A lone tryptophan stands out in the site considered here on UreF, a urease accessory protein from Ruegeria pomeroyi. The rest of the site is mostly helical, mixing phenylalanines, methionines and aliphatic side chains with charged groups and short loops.

The target sequence is: MATPTEKQILTLAQWFSPAYPVGAFAYSHGLEWSVEAGDVVDARTAQAWITDVLQHGAGWNDCLFIGSAYRAASLQELKNINDTALAFSASSERMMETRLQGEAFCGITASVWPVDLAGLCYPVAVGRAANLVGLPLTLSGQFYLHAFMANLVTAATRLVPLGQTEGQQIIRDLTPLCQAIADTALCANLSHLTSTAFLGDIAAMKHETQYSRMFRT

The starting binder, a three-helix miniprotein of 87 residues, is: MEKIEQADQILDEFFGKARDLLRKFGVEVSDSDSDEVVMRKLDELMQAGVKKAQGNQEEAKKLIEIAMTKQGLIDEHFNKLEASRNQ

In silico complex, binder last:
């Protein structure tokens, strides 16, 4: 792999800076519910929760979509990847969030760079744009996932008793994990998508219905 | 007693529609298959769809339809269950 240029690094720093107008939505991933349930109560449990989202949830799947979009050989393949990303969203709220972020990213990025970008959800838009601008896939995914993780940590500091210092310690400690996940998932194909949301949704639905029955016996 | 029967009916409606979805996409399923078998067949359909969709617009379209229909059925189910609890 060629060493990234300073221009490439600074372009990614621009795309993932808080000033880039795509919105920093982190609350559609279920953090508030986990706090309300008592599963996330402090720095340690927040870090564990964020680690799970990175390894087994949206962090992993988004990297699959970034990699697939980067490699897409045609606009039709890109559309198919985008449709898959929307269908695999963990919830209607997450689907709306990733659509809105993607629309904003496509709009601003196509206005600043001479690239055709439109109608893509956020991870797919990032992967496509990185290819069109000539950015390294690995670094692009690492920046994406690091920003993803940092946004979750910021959301956690608003919801549980952890301070800014603890938040920065979590970010430092999870940075190697973001690199490892990106290095693996960006090269994997979409057959590695987790189906836990699909099976989990059906299992949760059935369990809730059966609980209503059993509770009344 | 009535609420127990309503919950069973709501669950039966969900799995009836899930069977219809499976049959629409060519998956054999019977009315006597257990809920666990139906759930497993839905997962297998989704996993097969992901593998088929790569480089294939028709299969990707099917995958999206399956996933969106499943999500709609789950949303409808919880809405019905919540409505039955509020009676």
């Amino acid at each position: 792999m060629a060493t990234p240029t300073e221009k490439q690094i600074l372009t990614l720093a621009q795309w993932f800076s808080p000033a880039y107008p795509v919105g920093a939505f982190a609350y559609s991933h279920g953090l508030e519910w986990s706090v309300e349930a008592g599963d996330v109560v402090d720095a340690r449990t927040a870090q564990a929760w964020i680690t799970d989202v990175l390894q087994h949830g949206a962090g992993w799947n988004d990297c699959l979509f970034i990699g697939s979009a980067y490699r897409a050989a045609s606009l039709q393949e890109l559309k198919n990847i985008n449709d898959t990303a929307l269908a695999f969203s963990a919830s209607s709220e997450r689907m709306m969030e990733t659509r809105l972020q993607g629309e904003a990213f496509c709009g601003i990025t196509a206005s600043v760079w001479p690239v055709d970008l439109a109608g893509l959800c956020y991870p797919v838009a990032v992967g496509r744009a990185a290819n069109l601008v000539g950015l390294p896939l690995t670094l692009s995914g690492q920046f994406y996932l690091h920003a993803f993780m940092a946004n979750l940590v910021t959301a956690a500091t608003r919801l549980v008793p952890l301070g800014q210092t603890e938040g920065q310690q979590i970010i430092r400690d999870l940075t190697p994990l973001c690199q490892a996940i990106a290095d693996t998932a960006l090269c994997a194909n979409l057959s590695h998508l987790t189906s836990t949301a699909f099976l989990g949704d059906i299992a949760a639905m059935k369990h809730e219905t059966q609980y209503s029955r059993m509770f009344r016996t | 007693m009535e609420k127990i029967e309503q919950a069973d009916q709501i669950l039966d409606e969900f799995f009836g529609k899930a069977r219809d979805l499976l049959r629409k996409f060519g998956v054999e399923v019977s009315d006597s298959d257990s809920d666990e078998v139906v759930m497993r067949k839905l997962d297998e359909l989704m996993q097969a769809g992901v593998k088929k969709a790569q480089g294939n617009q028709e299969e990707a379209k099917k995958l999206i339809e399956i996933a969106m229909t499943k999500q709609g059925l789950i949303d409808e189910h919880f809405n019905k269950l919540e409505a039955s609890r509020n009676q």

Every structure and binding effect described here is computed, and nothing has been measured. All mutations are in the binder. Each mutant is made from, and compared with, the best design so far, which I call the reference. At first this is the starting design, which the calculation cannot place on UreF with confidence.

## Mutant 1: L63Q, I74R

L63Q and I74R together are predicted to diminish binding. Both replace a hydrophobic side chain on helix 3 with a polar one, which may remove surface suited to burial. That is only an inference, since neither design has a dependable position on the target.

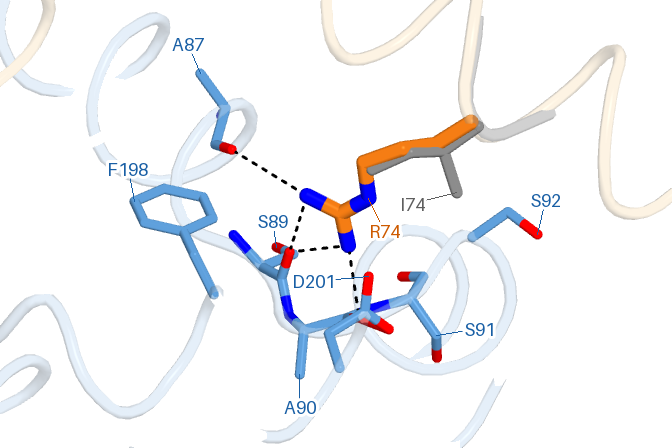
I74R, with the old binder laid onto the new pose, showing the old side chain in gray, the new one in orange and target residues including A90, S91, F198 and D201 in blue. In every panel, a dashed line is a polar contact in that particular model; the text goes by what most predictions agree on, which may be fewer bonds.

## Mutant 2: L81I, R85K

Predicted binding is weaker with L81I and R85K. These are conservative changes near the end of helix 3, and there are no trustworthy contacts to explain the loss. One possibility is that beta-branched isoleucine suits the helix less well than leucine.

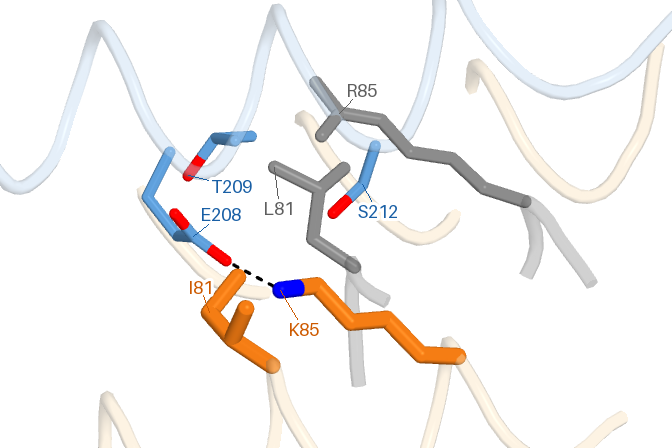
L81I and R85K with target residues E208, T209 and S212.

## Mutant 3: M46I, R85K

Pairing M46I with R85K is predicted to be neutral. Position 46 on helix 2 stays hydrophobic, position 85 stays positive, and the binder's placement remains uncertain.

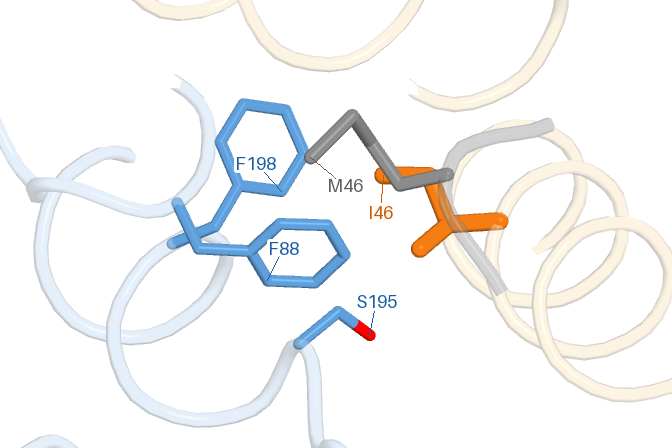
M46I with target residues F88, S195 and F198.

## Mutant 4: F14M, D43V, A60S, I64S

F14M, D43V, A60S and I64S leave predicted binding about where it was. Helix 1 loses an aromatic ring, helix 2 trades a charge for a small hydrophobe, and helix 3 gains two hydroxyls. Without a settled complex, I cannot tell whether these effects are small or cancel.

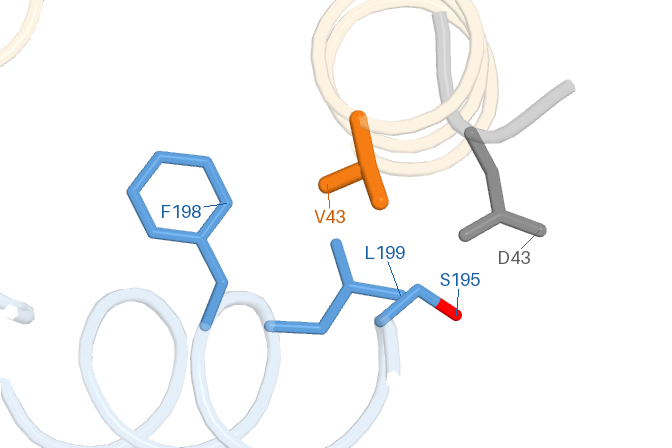
D43V with target residues S195, F198 and L199.

## Mutant 5: D8W, D35P, H77Y, L81H

The calculation neither favors nor disfavors D8W, D35P, H77Y and L81H as a set. Helices 1 and 2 each lose an aspartate, while new aromatic side chains appear on helices 1 and 3. Such rings offer broad packing surfaces, yet no defined interface emerges.

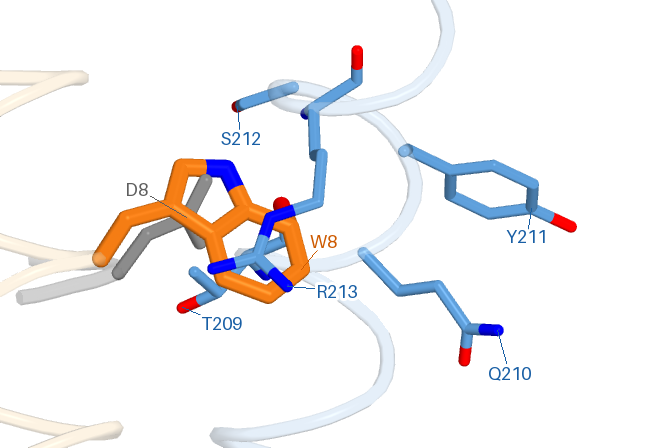
D8W, with the old binder overlaid on the new pose, beside target residues T209 through R213.

## Mutant 6: M39L, M46W, A60Y, K70W

Combining M39L, M46W, A60Y and K70W makes little difference to predicted binding. Helices 2 and 3 gain considerable aromatic bulk, but the binder still has no reliable orientation on UreF.

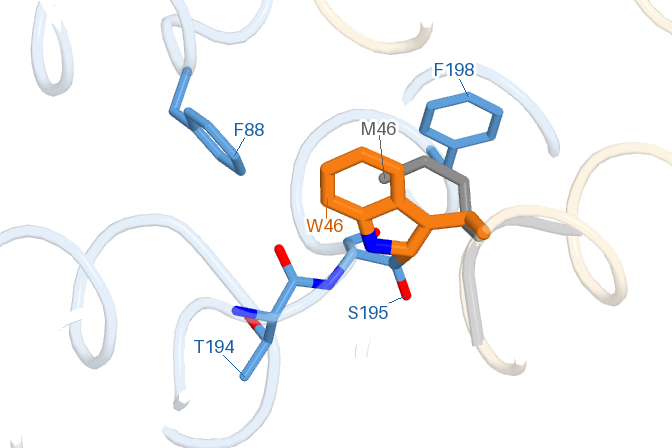
M46W, with the old binder superposed on the new pose, near target residues F88, T194, S195 and F198.

## Mutant 7: D43V, M46Y

D43V with M46Y is disfavored by the calculation. The positions lie a turn apart on helix 2, so a single patch loses its charge and gains a rigid ring. D43V also appears in neutral mutant 4, which casts some suspicion on the tyrosine or the pairing, though no firm contacts are available to check this.

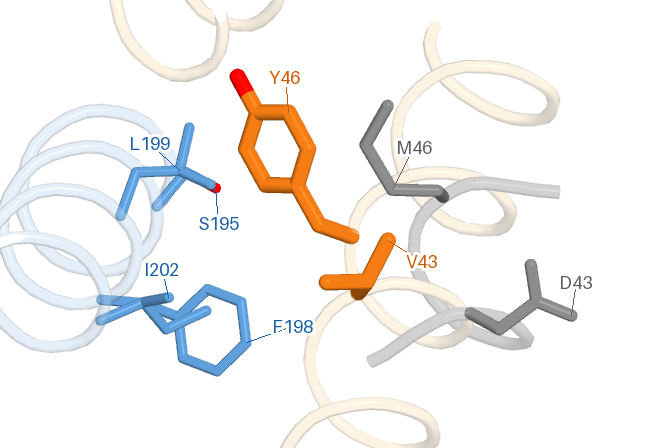
M46Y and D43V, with the old binder laid onto the new pose, beside target residues S195, F198, L199 and I202.

## Mutant 8: D35Q, L42F, A60Q, I64K

Predicted binding is essentially unchanged by D35Q, L42F, A60Q and I64K. Unlike the reference, this mutant has contacts that can be read. On helix 2, Q35 hydrogen-bonds to the target's K206 and F42 rests against its F198. On helix 3, Q60 hydrogen-bonds to the target's N80, while K64 only grazes its A87. Plausible as these contacts look, they bring no computed advantage, and the starting design remains the reference.

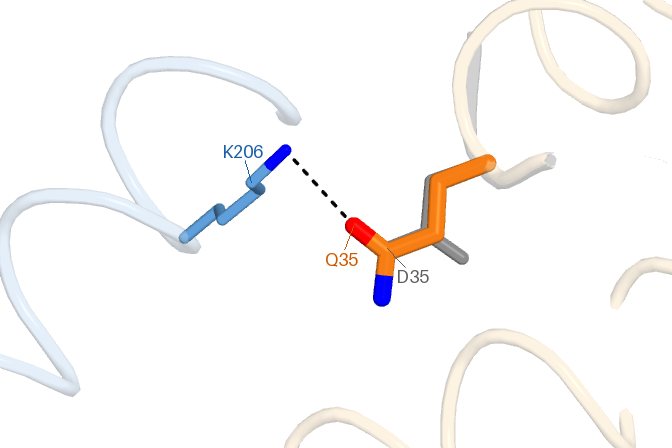
D35Q and target residue K206, with the old binder overlaid on the new pose.

## Mutant 9: L63W, H77W

The pair L63W and H77W is predicted to be deleterious. Two tryptophans may be more than helix 3 can accommodate at these positions, although the complex is too uncertain to locate any clash.

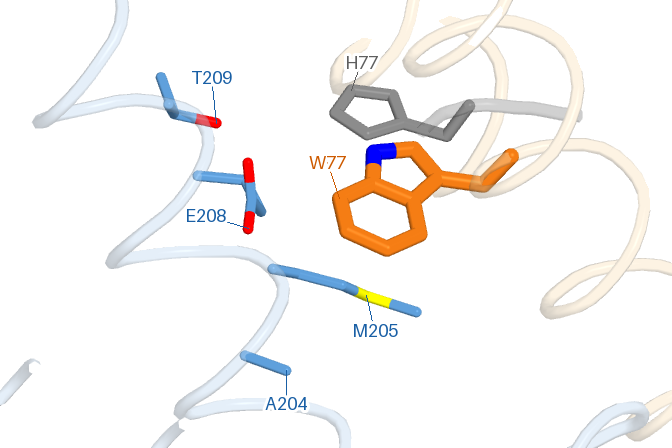
H77W with target residues A204, M205, E208 and T209.

## Mutant 10: D43L, Q57L

With D43L and Q57L, predicted binding is weaker. Leucines replace polar side chains on helices 2 and 3, giving up the ability to hydrogen-bond. Neither design docks convincingly, so the cause of the loss stays open.

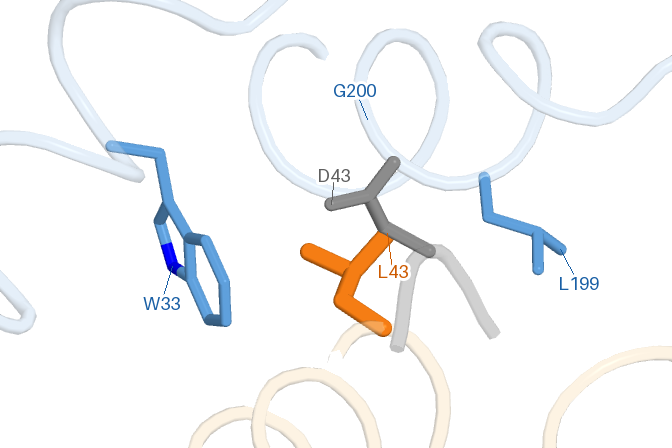
D43L, with the old binder superposed on the new pose, near target residues W33, L199 and G200.

## Mutant 11: A60H, F78R

A60H and F78R are predicted to boost binding greatly, and this mutant becomes the reference. The previously unplaced binder now lays helix 3 along the site. H60 sits against the target's N80 and hydrogen-bonds to both that residue and the target's D83, which an alanine side chain cannot do. Farther along the helix, R78 just reaches the target's D201.

The histidine may fix the helix's register, and arginine may suit an acidic neighbor better than phenylalanine does. Serine, tyrosine and glutamine at position 60 all appear in neutral mutants, so hydrogen-bonding capacity there seems insufficient by itself. Because the two mutations arrive together, neither can take the credit alone.

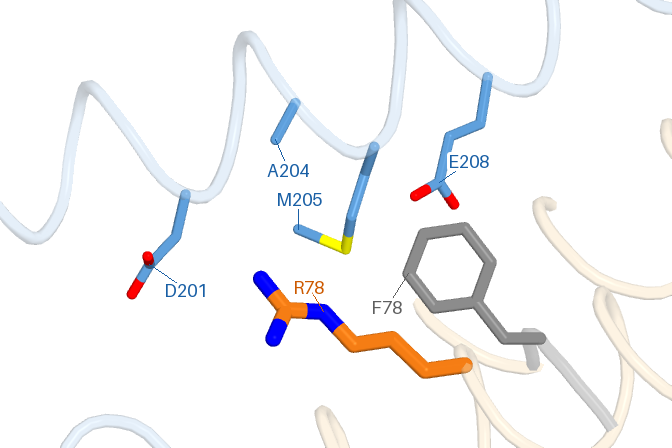
F78R with target residues D201, A204, M205 and E208.

## Mutant 12: E36K, A67Y, M68W, H77E

E36K, A67Y, M68W and H77E are predicted to diminish binding greatly. In the reference, the binder's A67 fits against target residues A87 and F88, its M68 against A87 and M95, and its H77 against M205. The binder's E36, on helix 2, merely brushes the target's K206.

The mutant no longer has a well-defined place on UreF. A reasonable reading is that large rings at 67 and 68 crowd a stretch where helix 3 approaches the target closely. A carboxylate beside the target's M205 could also be costly, and the four changes cannot be separated.

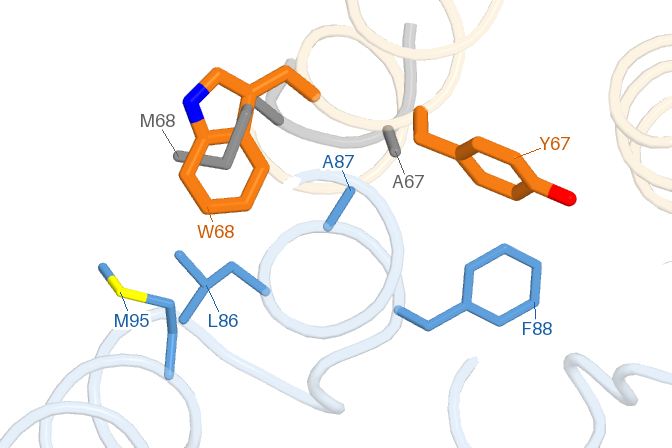
M68W and A67Y with target residues L86, A87, F88 and M95.

## Mutant 13: M46I, Q71R, H77L

Together, M46I, Q71R and H77L are predicted to be neutral, so mutant 11 stays the reference. I46 keeps methionine's contact with the target's F88, and L77 keeps histidine's with its M205. In the middle of helix 3, Q71 hydrogen-bonds to the target backbone at L86, A87 and S89. R71 retains only the L86 bond, but extends its packing from the target's S91 to A90 and M95.

Elsewhere, the binder's D8 exchanges a salt bridge with target R213 for a hydrogen bond to target Y211, and the binder's H60 loses its bond to target N80. Gains and losses appear to balance.

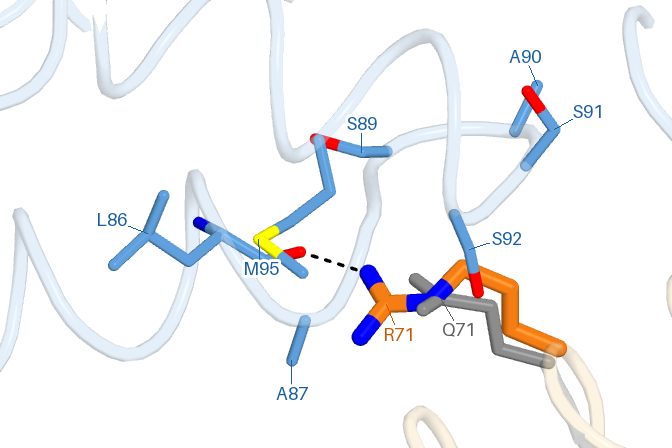
Q71R with target residues including L86, A87, S89, S91 and M95.

## Mutant 14: H60L, I74Y, H77F, L81K

H60L, I74Y, H77F and L81K, all on helix 3, produce no clear shift in predicted binding. Where I74 makes only glancing contact, Y74 lies against the target's S91, F198 and I202 and hydrogen-bonds to its D201. F77 reaches the target's D201 and I202 as well as M205, and K81 also meets that methionine, whereas L81 only skims target E208.

L60 still touches the target's N80 but cannot make histidine's hydrogen bonds. The extra aromatic packing may compensate for that loss. None of these mutations is carried forward.

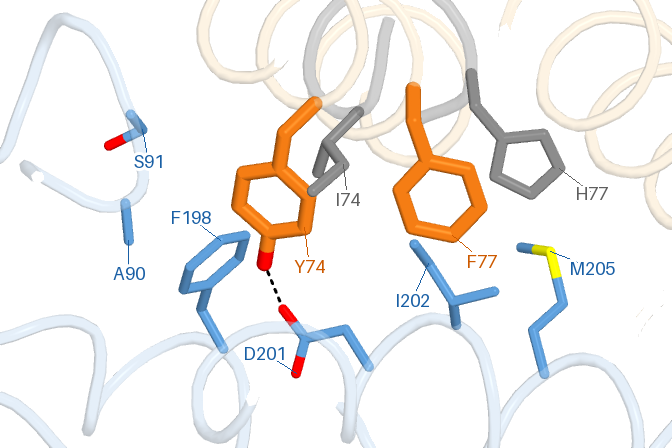
I74Y and H77F with target residues including S91, F198, D201, I202 and M205.

## Mutant 15: E2S, I4K, M46I, K70L

The calculation slightly favors E2S, I4K, M46I and K70L, and all four pass into the new reference. I46 now touches the target's S195 and F198 in addition to F88. L70 lies on the target's F198 as lysine did, but without bringing a charge to that hydrophobic patch. Better coverage of the two phenylalanines is a plausible explanation, although M46I also occurs in two neutral mutants.

Near the binder's N terminus, position 2 makes no lasting contact before or after, and K4 gives up isoleucine's packing against the target's S212 and R213. The salt bridge from binder D8 to target R213 also disappears, which may limit the gain.

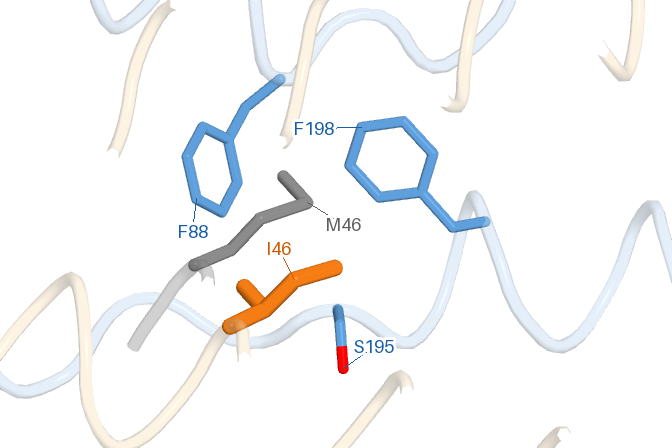
M46I beside the target's F88, S195 and F198.

## Mutant 16: Q57E, Q71R, H77L

Predicted binding is slightly stronger with Q57E, Q71R and H77L, making this mutant the reference. R71 keeps glutamine's hydrogen bonds to the target backbone at L86 and A87, adds one at S89, and reaches the target's M95. Arginine's length and several donors suit a place where a helix runs into a loop and exposes carbonyls. L77 preserves the contact with target M205, while E57 loses glutamine's hydrogen bond to target N80 and leaves the interface.

It is tempting to credit the arginine, but Q71R and H77L are also in neutral mutant 13. The small benefit may depend on the background or on Q57E.

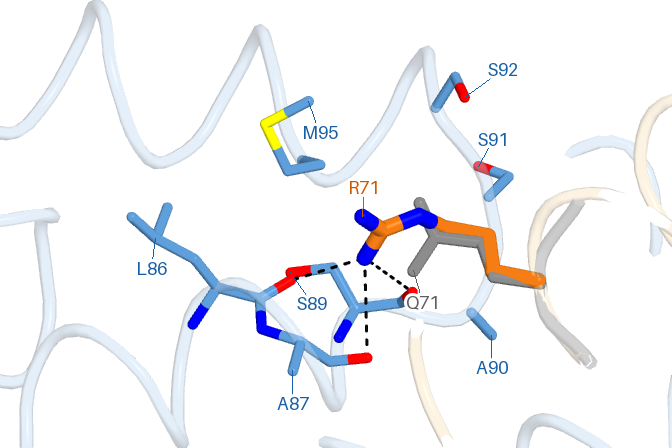
Q71R beside the target's L86, A87, S89 through S92, and M95.

## Mutant 17: L11F, R71Q, E82L, R85K

The set L11F, R71Q, E82L and R85K is predicted to be neutral and is not kept. Returning to Q71 sacrifices the backbone bond to target A87 and the packing against target A90 and M95. On helix 1, F11 adds the target's M205 and T209 to leucine's contact with K206. At the end of helix 3, L82 and K85 remain against the target's W33, while the salt bridge from position 85 moves from target E36 to target E208. These new contacts may offset the loss at 71, or arginine's advantage may simply be small.

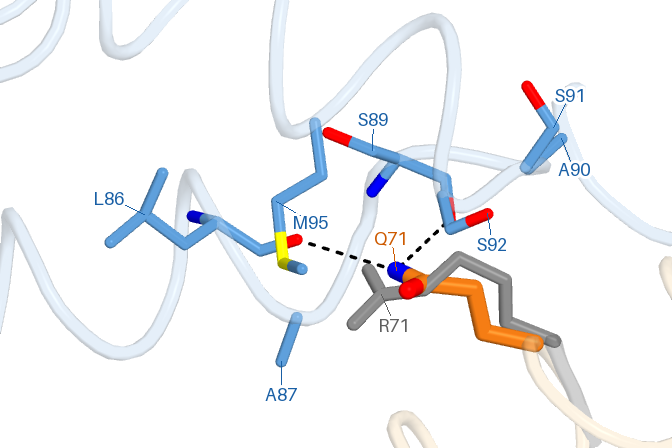
R71Q with target residues including L86, A87, S89, S91 and M95.

## What the predictions favor

The best design overall is mutant 16, which has a confidently modelled interface and far stronger predicted binding than the start. It carries E2S, I4K, M46I, Q57E, A60H, K70L, Q71R, H77L and F78R.

Its sequence is: MSKKEQADQILDEFFGKARDLLRKFGVEVSDSDSDEVVMRKLDELIQAGVKKAQGNEEEHKKLIEIAMTLRGLIDELRNKLEASRNQ

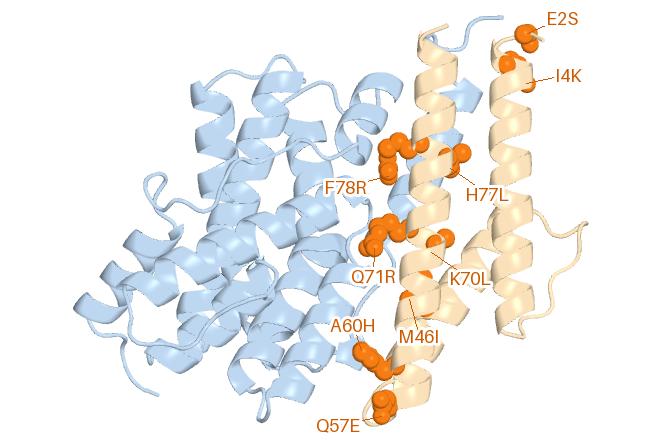
The whole final complex, with the target in pale blue, the binder in pale orange and the side chains that differ from the start as orange spheres.

The predictions favor a binder that lays helix 3 across the site, supported by helix 2, with modestly sized hydrophobic side chains at the center. The binder's I46, V50, L63 and A67 surround target F88, its I64 and M68 cover target A87, and its L70 and I74 meet target F198. Binder M39 lies against target L199 and I202, and binder L77 and L81 against target M205.

Around this core, the calculation prefers polar groups with matching partners. Histidine at 60 and arginine at 78 jointly bring the one large predicted gain. In the final model, H60 rests on target N80 and hydrogen-bonds to target T84, and R78 forms a salt bridge with target D201. Position 71 suits a long hydrogen-bond donor, arginine or glutamine, directed at the target backbone. The binder's D35, D43 and D75 pair with the target's K206, S195 and S92, respectively, and its R85 lies on the target's W33 while bridging to the target's E36.

The cautions all come from combined mutations. The predictions argue most strongly against large rings at 67 and 68 accompanied by an acid at 77. They also disfavor making both 63 and 74 polar or placing tryptophans at both 63 and 77, and no mutant with a hydrophobe in place of D43 shows a gain. Added aromatic bulk can enlarge the modelled interface without strengthening predicted binding.